The target is a DUF2388 domain-containing protein from Pseudomonas.

Target sequence: MITVDGMSDISGLKKRVYSVEEIEASRYYLASDGMLQAAYFTSALQRFRQESPDSELNDLAVAALISSQ

Starting nanobody, numbered sequentially along the chain: EVQLLESGGGEVQPGGSLRLSCAASGFTFSDYVMSWYRQAPGKQREWVSIILDSGTTHYAESVKGRFTISRDNAKNTLYLQMSSLRAEDTAVYYCARLTLDLDSIRGGRLSHYWGQGTLVTVKP

The predicted pose of the binder on its target:
């Protein structure tokens, strides 16, 4: 099954690629301006970088994108 | 058909200002994360700024404090207000729609839909 994008805009369903813990860790990273990096964010960031190695987003922008899921 | 059309580029003196626009069509603009990238001659494309569908913004360190990304969802338009321009800001600027592809085996793959670009030249 192939979907067009990660926001589920074709089906109208919102599906989380990242767990609640990863999203919360991303929010914590953002709130601390990158000073506090919990293990769940480290895991989420590593997965993002594996899937999107050429994205050029910095870690704060990645956290913002993950937290908007 | 998704279309992103940048405008507002041109020549400017150092310290000057420009406002770039990106007219979007073919999708529900307000639902998407949008971004600006730029590419100087002979260099890799680099990220400049991102604005979430919520309106939250983030910037590359090199432009923080000088550039402001914004969106007008009623006009389906993304903006980049550039000020205090420097020679190193000379580049083709690209509007991009960002999505995470749910088909990825391990997580979302970031996908871009690119505009055509608009040239900004900061003269000496």
């Amino acid at each position: 099954m192939i979907t067009v994008d990660g926001m589920s805009d074709i089906s109208g369903l919102k599906k989380r690629v990242y767990s609640v813990e990863e999203i919360e860790a991303s929010r914590y990273y953002l709130a601390s301006d990158g000073m506090l990096q919990a293990a769940y964010f480290t895991s989420a960031l590593q997965r993002f970088r594996q899937e999107s190695p050429d994205s050029e987003l910095n870690d704060l922008a990645v956290a913002a994108l993950i937290s908007s899921q | 058909e998704v279309q992103l059309l940048e405008s507002g580029g041109g020549e400017v003196q150092p310290g000057g200002s420009l406002r770039l626009s990106c007219a979007a069509s073919g999708f529900t603009f307000s639902d998407y994360v949008m971004s600006w990238y730029r590419q100087a001659p002979g260099k890799q494309r680099e990220w400049v700024s991102i604005i979430l569908d919520s309106g939250t913004t983030h910037y590359a360190e090199s432009v923080k404090g000088r550039f402001t990304i914004s969106r007008d969802n009623a006009k389906n338009t993304l903006y980049l207000q550039m000020s205090s321009l420097r020679a190193e800001d000379t580049a083709v600027y690209y509007c991009a729609r960002l999505t995470l592809d749910l088909d990825s085996i391990r997580g979302g793959r970031l996908s871009h839909y690119w505009g055509q670009g608009t040239l900004v030249t900061v003269k000496p």

All structures and binding effects described here are predicted by computation, not measured.

## Mutant 1

Does changing D to K at position 103 and S to D at position 104 make the nanobody bind better? Both lie in CDR3. The parent, meaning the best design so far, is the starting nanobody, which cannot be placed reliably on the target.

Prediction: No, it binds worse, and the parent stays. The mutant cannot be placed either, so no contact explains the result.

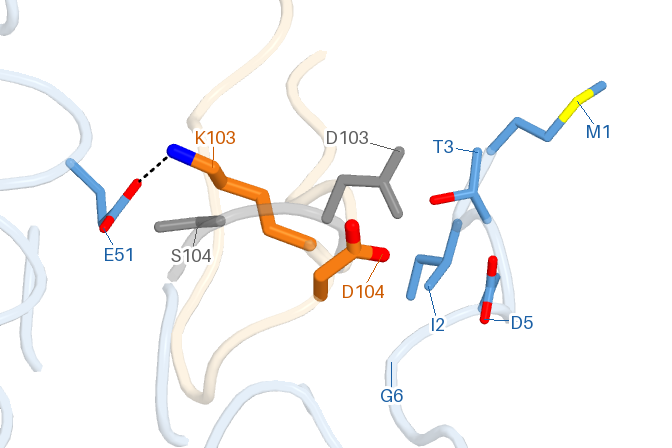
D to K at position 103 and S to D at position 104 near target M1, I2, T3, D5, G6 and E51, with old side chains gray, new ones orange and target residues blue. Dashes in these pictures mark polar contacts in a single prediction; the text goes by what most predictions agree on, which may be fewer bonds.

## Mutant 2

Should L to P at position 110 go into the affinity-maturation round? This CDR3 leucine's contacts are unknown.

Prediction: No; it seems to undermine binding and is dropped. The pose remains uncertain, though proline may restrict the shapes the loop can adopt.

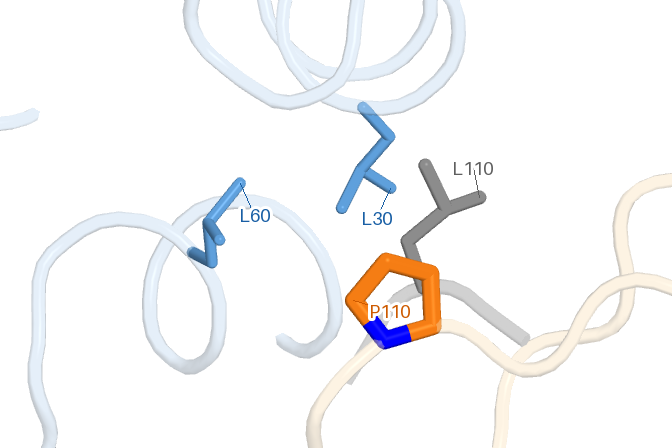
L to P at position 110 near target L30 and L60, with the parent laid onto the mutant's pose.

## Mutant 3

How would L to Y at position 52 change engagement with the target? This leucine sits in CDR2, with no established partner.

Prediction: It weakens engagement, so leucine stays. Tyrosine is bulkier and more polar, but without a dependable pose the cause is unclear.

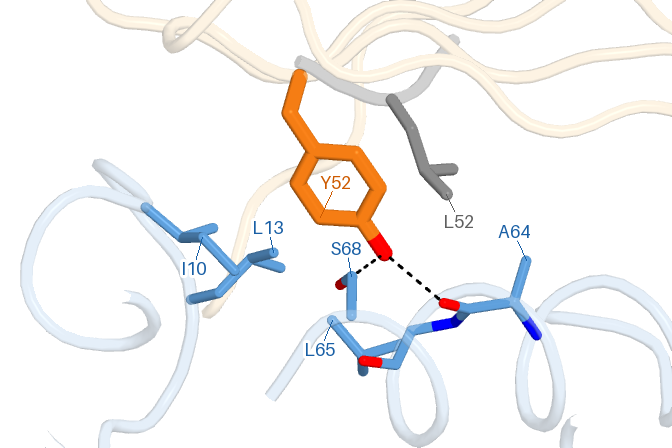
L to Y at position 52, with target I10, L13, A64, L65 and S68.

## Mutant 4

Do L to G at position 100 and D to V at position 101 render the binder less effective? Neither CDR3 residue can be assigned contacts.

Prediction: Yes, less effective, and both edits are discarded. The binding mode is still unresolved, and the loss of leucine's bulk cannot be separated from the loss of aspartate's charge.

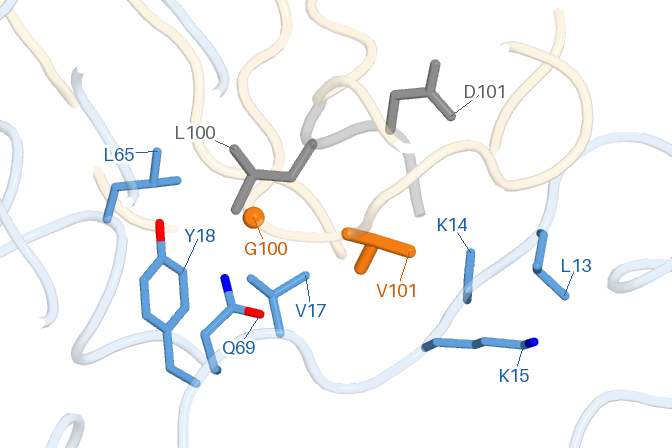
L to G at position 100 and D to V at position 101, with target residues including V17, Y18 and L65.

## Mutant 5

Is the mutant with S to T at position 104 worth synthesizing for tighter binding? What this CDR3 serine touches is uncertain.

Prediction: Probably not; binding looks about the same, so the parent stays. Threonine keeps the hydroxyl and adds only a methyl group, perhaps too small a change to settle the pose.

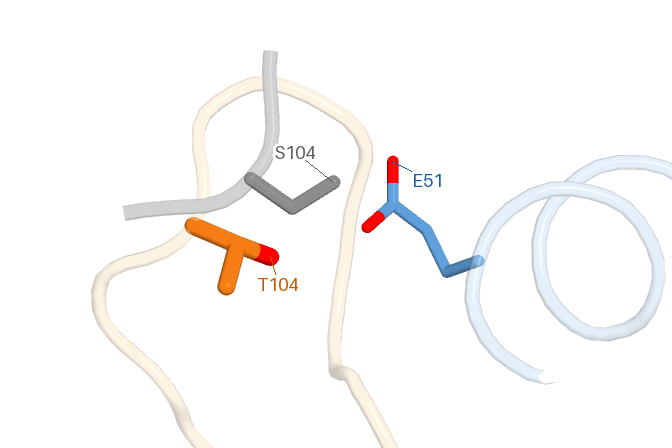
S to T at position 104, with target E51.

## Mutant 6

Do S to D at position 104 and R to S at position 109 improve binding? Both are CDR3 residues without known partners.

Prediction: No, the mutant binds worse and is set aside. Both edits make the loop more negative, which might be unfavorable, but there is no trustworthy structure to support that idea.

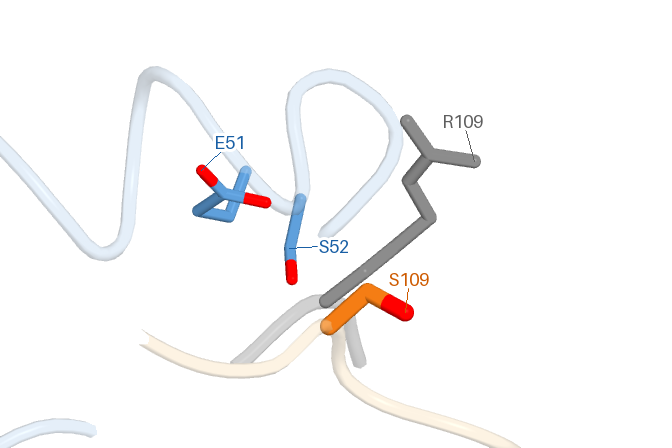
R to S at position 109, with target E51 and S52.

## Mutant 7

Should I to K at position 105 and G to Y at position 107 go into affinity maturation? The parent offers no reliable contacts for either CDR3 residue.

Prediction: Yes; they seem to boost binding, and this mutant becomes the parent. A credible pose emerges in which binder Y107 lies against target V17 and hydrogen-bonds to the backbone of target R16. Binder K105 makes no lasting contact. Tyrosine plausibly anchors CDR3 to this target loop, offering a ring and a hydroxyl that glycine lacks, but neither edit is tested alone, so the credit belongs to the pair.

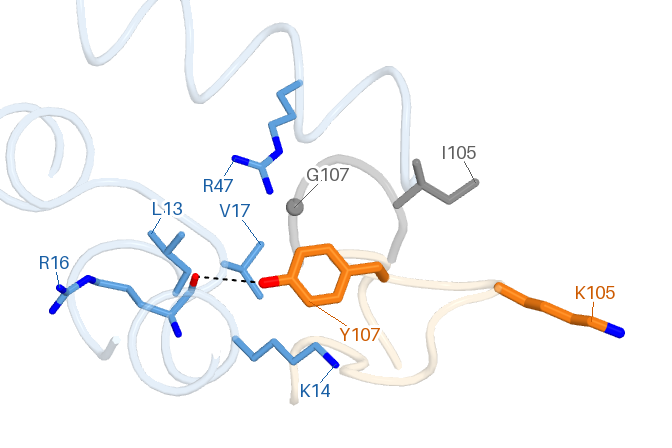
I to K at position 105 and G to Y at position 107 near target L13, K14, R16, V17 and R47, with the earlier binder laid onto the mutant's pose.

## Mutant 8

How would R to G at position 109 alter engagement? This CDR3 arginine hydrogen-bonds to the backbone of target E51.

Prediction: It weakens engagement greatly, so arginine stays. The mutant has no well-defined placement. Glycine removes the side chain and frees the backbone, which may leave the loop too loose to present its neighbors to the target.

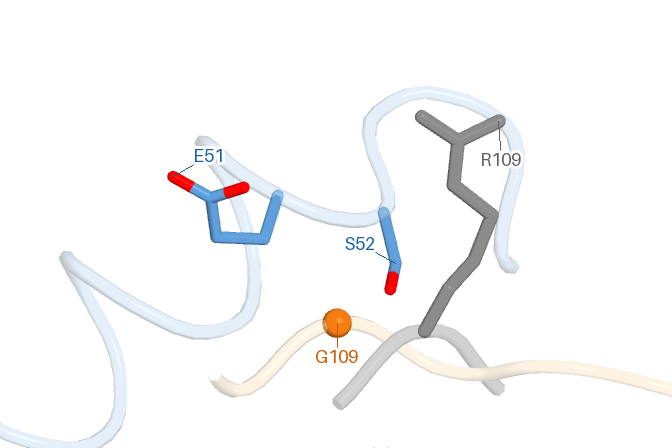
R to G at position 109, with target E51 and S52.

## Mutant 9

Do I to V at position 50 and G to V at position 108 make the binder less effective? In CDR2, I50 rests against target A64, while G108 in CDR3 grazes target V17, Y18, E51 and S52.

Prediction: Yes, less effective, and neither edit is kept. The pose becomes uncertain. Valine may be too short at position 50 or too bulky at position 108, and the pair leaves both possibilities open.

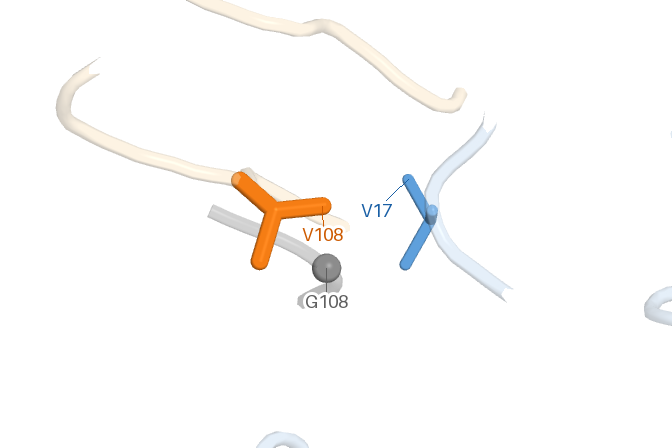
G to V at position 108 near target V17, with the mutant laid onto the parent's pose.

## Mutant 10

Is a mutant with L to W at position 110 and H to S at position 112 worth making for tighter binding? In CDR3, L110 sits against target F48 and L57, and its backbone hydrogen-bonds to target S52. Binder H112 has no consistent partner.

Prediction: No, it probably binds far worse, and the parent stands. The mutant cannot be positioned with confidence. Tryptophan may overfill the hydrophobic site that leucine occupies, although the serine could also contribute.

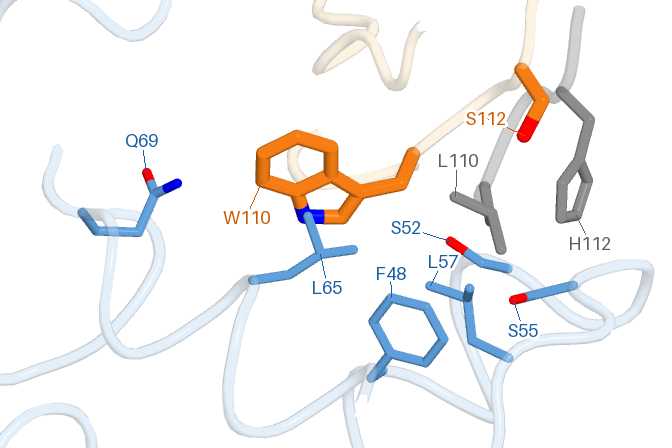
L to W at position 110 and H to S at position 112, with target residues including F48, S52 and L57.

## Mutant 11

Does H to Q at position 112 make the nanobody bind better? This histidine, near the end of CDR3, has no persistent contact with the target.

Prediction: Yes, binding goes up substantially, and this mutant becomes the parent. Binder Q112 only brushes target E56, too little to explain so large a gain. A flexible, neutral amide may suit the base of the loop better than a ring does.

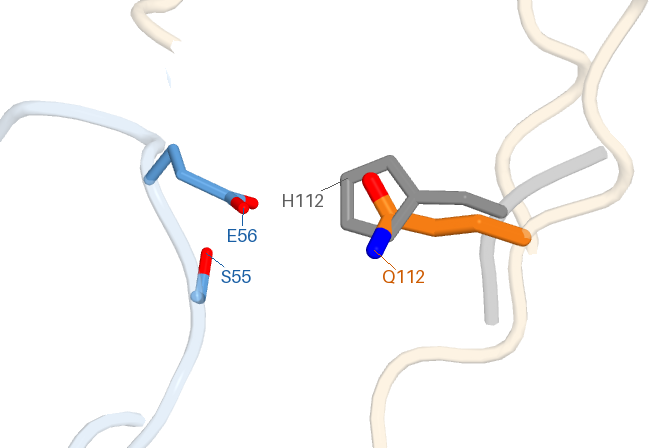
H to Q at position 112, with target S55 and E56.

## Mutant 12

Should L to Y at position 100 and L to W at position 110 enter the maturation round? In CDR3, L100 nestles among target V17, Y18, F48 and L65. Binder L110 meets target F48 and keeps its backbone hydrogen bond to target S52.

Prediction: No; they seem to undermine binding severely, so both leucines stay. No reliable pose survives. This hydrophobic patch probably lacks room for the larger rings, though neither edit can be blamed individually.

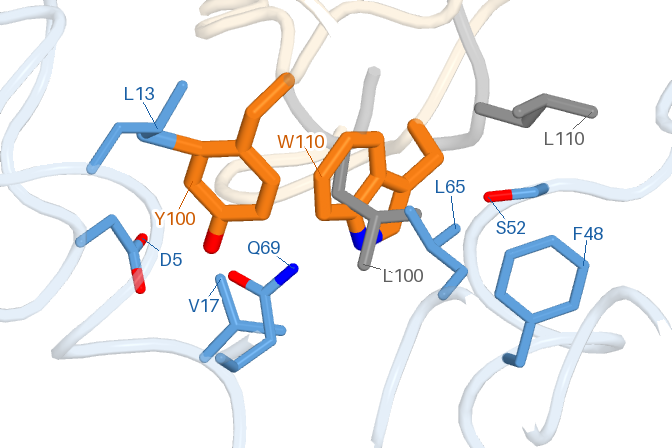
L to Y at position 100 and L to W at position 110, with target residues including V17, F48, S52 and L65.

## Mutant 13

How would L to H at position 110 affect engagement? The parent's leucine contacts target F48, with its backbone bonded to target S52.

Prediction: It weakens engagement sharply and is rejected. The binder's placement is again uncertain. Histidine is a polar, flat substitute for leucine beside target F48. Since the proline and tryptophan mutants also fare poorly, the site seems to favor a moderately sized aliphatic side chain on an ordinary backbone.

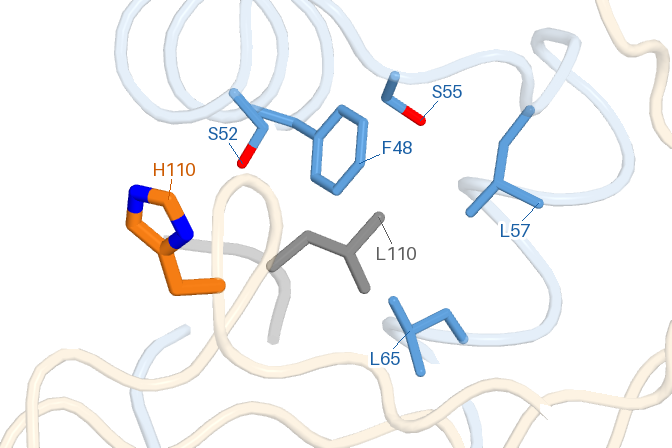
L to H at position 110 near target F48, S52, S55, L57 and L65, with the mutant laid onto the parent's pose.

## Mutant 14

Does L to Y at position 102 render the binder less effective? This CDR3 leucine leans on target K15.

Prediction: Yes, less effective, so leucine remains. The tyrosine contacts target V17 instead, and binder R106 gains a salt bridge to target E51. These contacts do not explain the decline, but they suggest a loop rearrangement that may cost more than it returns.

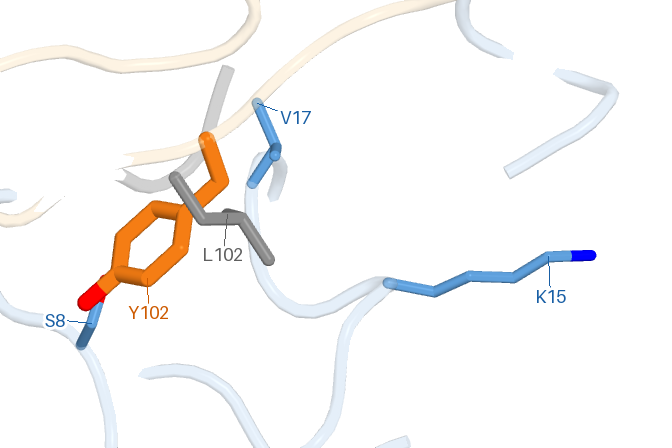
L to Y at position 102, with target S8, K15 and V17.

## Mutant 15

Is a mutant with L to W at position 52 and R to H at position 109 worth synthesizing for higher affinity? In CDR2, L52 lies against target A64 and S68 on a helix. In CDR3, R109 now only skims target E51 and S52.

Prediction: No, it probably binds much worse, and the parent is retained. Binder W52 meets target S67 and S68, H109 hydrogen-bonds to the backbone of target E51, and binder L110 gains target L65. However, binder Y37 loses target E56, and binder H58 loses target A64. The tryptophan may push CDR2 out of register with the helix, but its effect is not isolated from the histidine's.

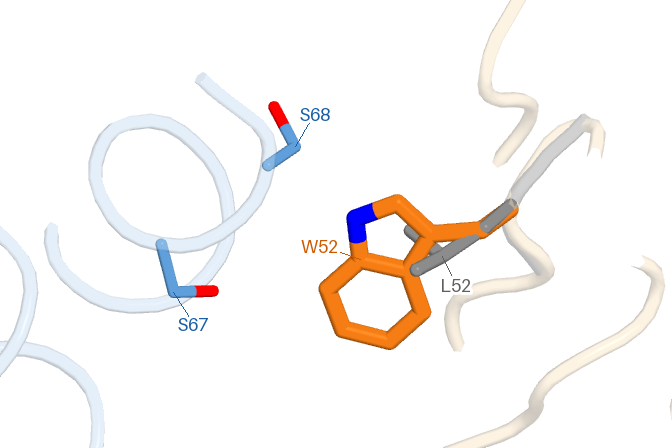
L to W at position 52 near target S67 and S68, with the parent laid onto the mutant's pose.

## Mutant 16

Do D to L at position 31 and Y to N at position 107 tighten binding? In CDR1, D31 lightly touches target K14. Binder Y107 covers target V17 and hydrogen-bonds to the backbone of target R16.

Prediction: No, the mutant binds worse and is dropped. Binder L31 finds no stable partner, and N107 only grazes target V17, R47 and E51, although binder L102 picks up V17. Losing the tyrosine's packing and hydrogen bond is a plausible cause, but position 31 may share responsibility.

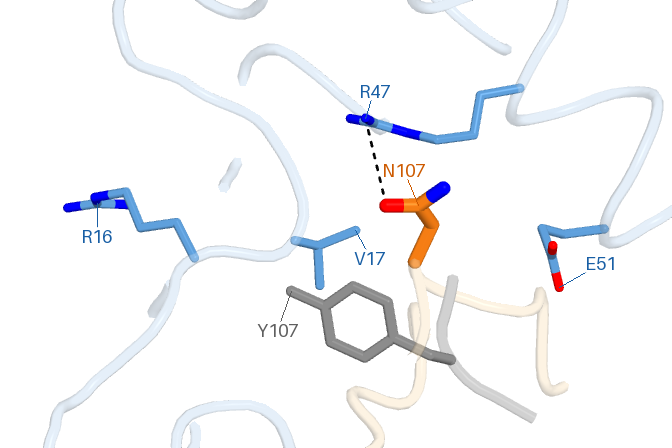
Y to N at position 107, with target R16, V17, R47 and E51.

## Mutant 17

Should Y to V at position 59 go into the maturation round? This CDR2 tyrosine makes marginal contact with target L60.

Prediction: Optional; binding seems essentially unaffected, and the parent keeps tyrosine. Valine has no sustained contact, suggesting that the original one contributes little.

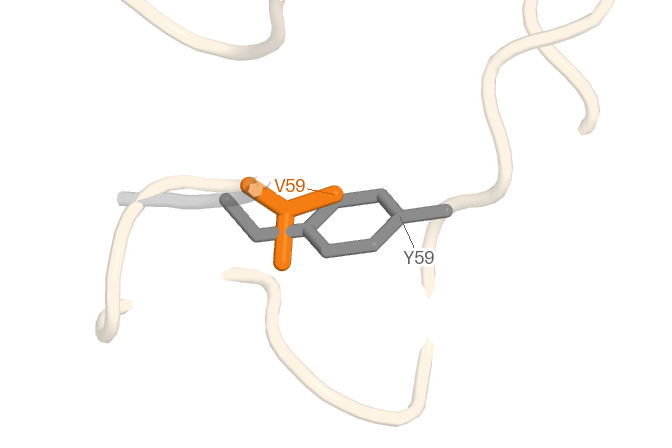
Y to V at position 59, with no target residue close enough to draw.

## Mutant 18

How would H to W at position 58 change engagement? This CDR2 histidine rests on target L30 and A64.

Prediction: It strengthens engagement, and this mutant becomes the parent. Tryptophan keeps those contacts and also reaches target L60, while binder framework residue R45 comes against target E56. The broader, less polar ring probably covers this hydrophobic helical surface more completely.

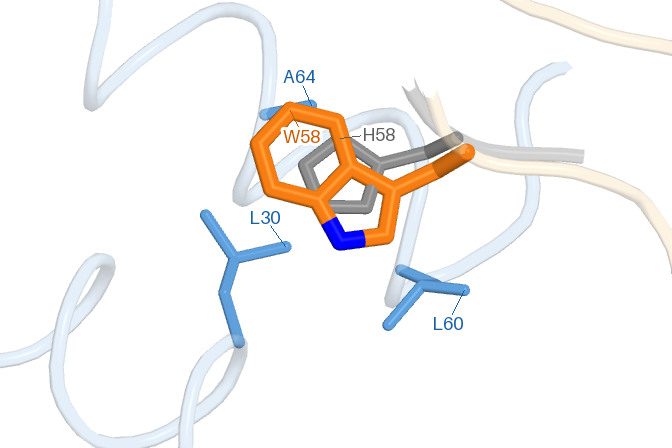
H to W at position 58, with target L30, L60 and A64.

## Mutant 19

Does V to P at position 33 make the binder less effective? This CDR1 valine presses against target L65.

Prediction: Yes, far less effective, so valine stays. Proline still touches target L65, but binder R45 loses its packing against target E56. Because proline constrains the backbone and lacks an amide hydrogen, it may distort the binding face beyond its own position.

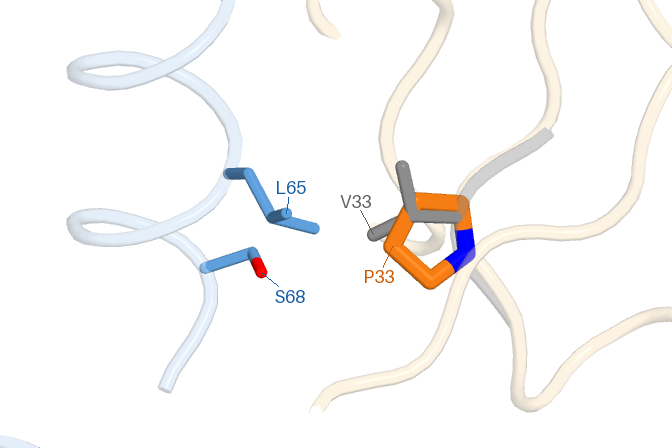
V to P at position 33, with target L65 and S68.

## What the predictions favor

The best design is mutant 18, which has a confidently modelled interface and is predicted to bind far better than the start. It carries H to W at position 58, I to K at position 105, G to Y at position 107 and H to Q at position 112.

Final sequence: EVQLLESGGGEVQPGGSLRLSCAASGFTFSDYVMSWYRQAPGKQREWVSIILDSGTTWYAESVKGRFTISRDNAKNTLYLQMSSLRAEDTAVYYCARLTLDLDSKRYGRLSQYWGQGTLVTVKP

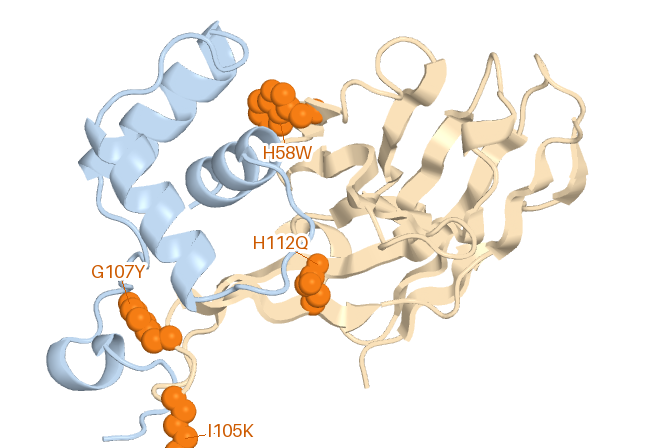
The whole final complex, with the target pale blue, the binder pale orange and side chains that differ from the start as orange spheres.

In CDR3, the predictions favor leucines at positions 100 and 110. L100 fits among target V17, Y18, F48 and L65, while L110 meets target F48 and makes a backbone hydrogen bond to target S52. They also favor tyrosine at 107 against target V17, introduced together with lysine at 105, and glutamine at 112, whose benefit the contacts leave unexplained.

Along the target's helices, hydrophobic side chains are preferred: binder V33 on target L65, I50 on target A64, L52 on target A64 and S68, and a large aromatic at 58 across target L30, L60 and A64. The framework completes the interface, with Y37 against target E56 and L57, R45 salt-bridged to target E56, and W47 against target L57, N58 and A61. From CDR3, L98 also meets target L57.

The predictions argue against proline at binder positions 33 and 110, histidine at 110, glycine at 109, and tyrosine at 52 or 102. Paired edits also cast doubt on large rings at 100 and 110, tryptophan at 52 and asparagine at 107. Extra bulk appears useful where hydrophobic target surface remains uncovered, and is best avoided where a leucine already fits.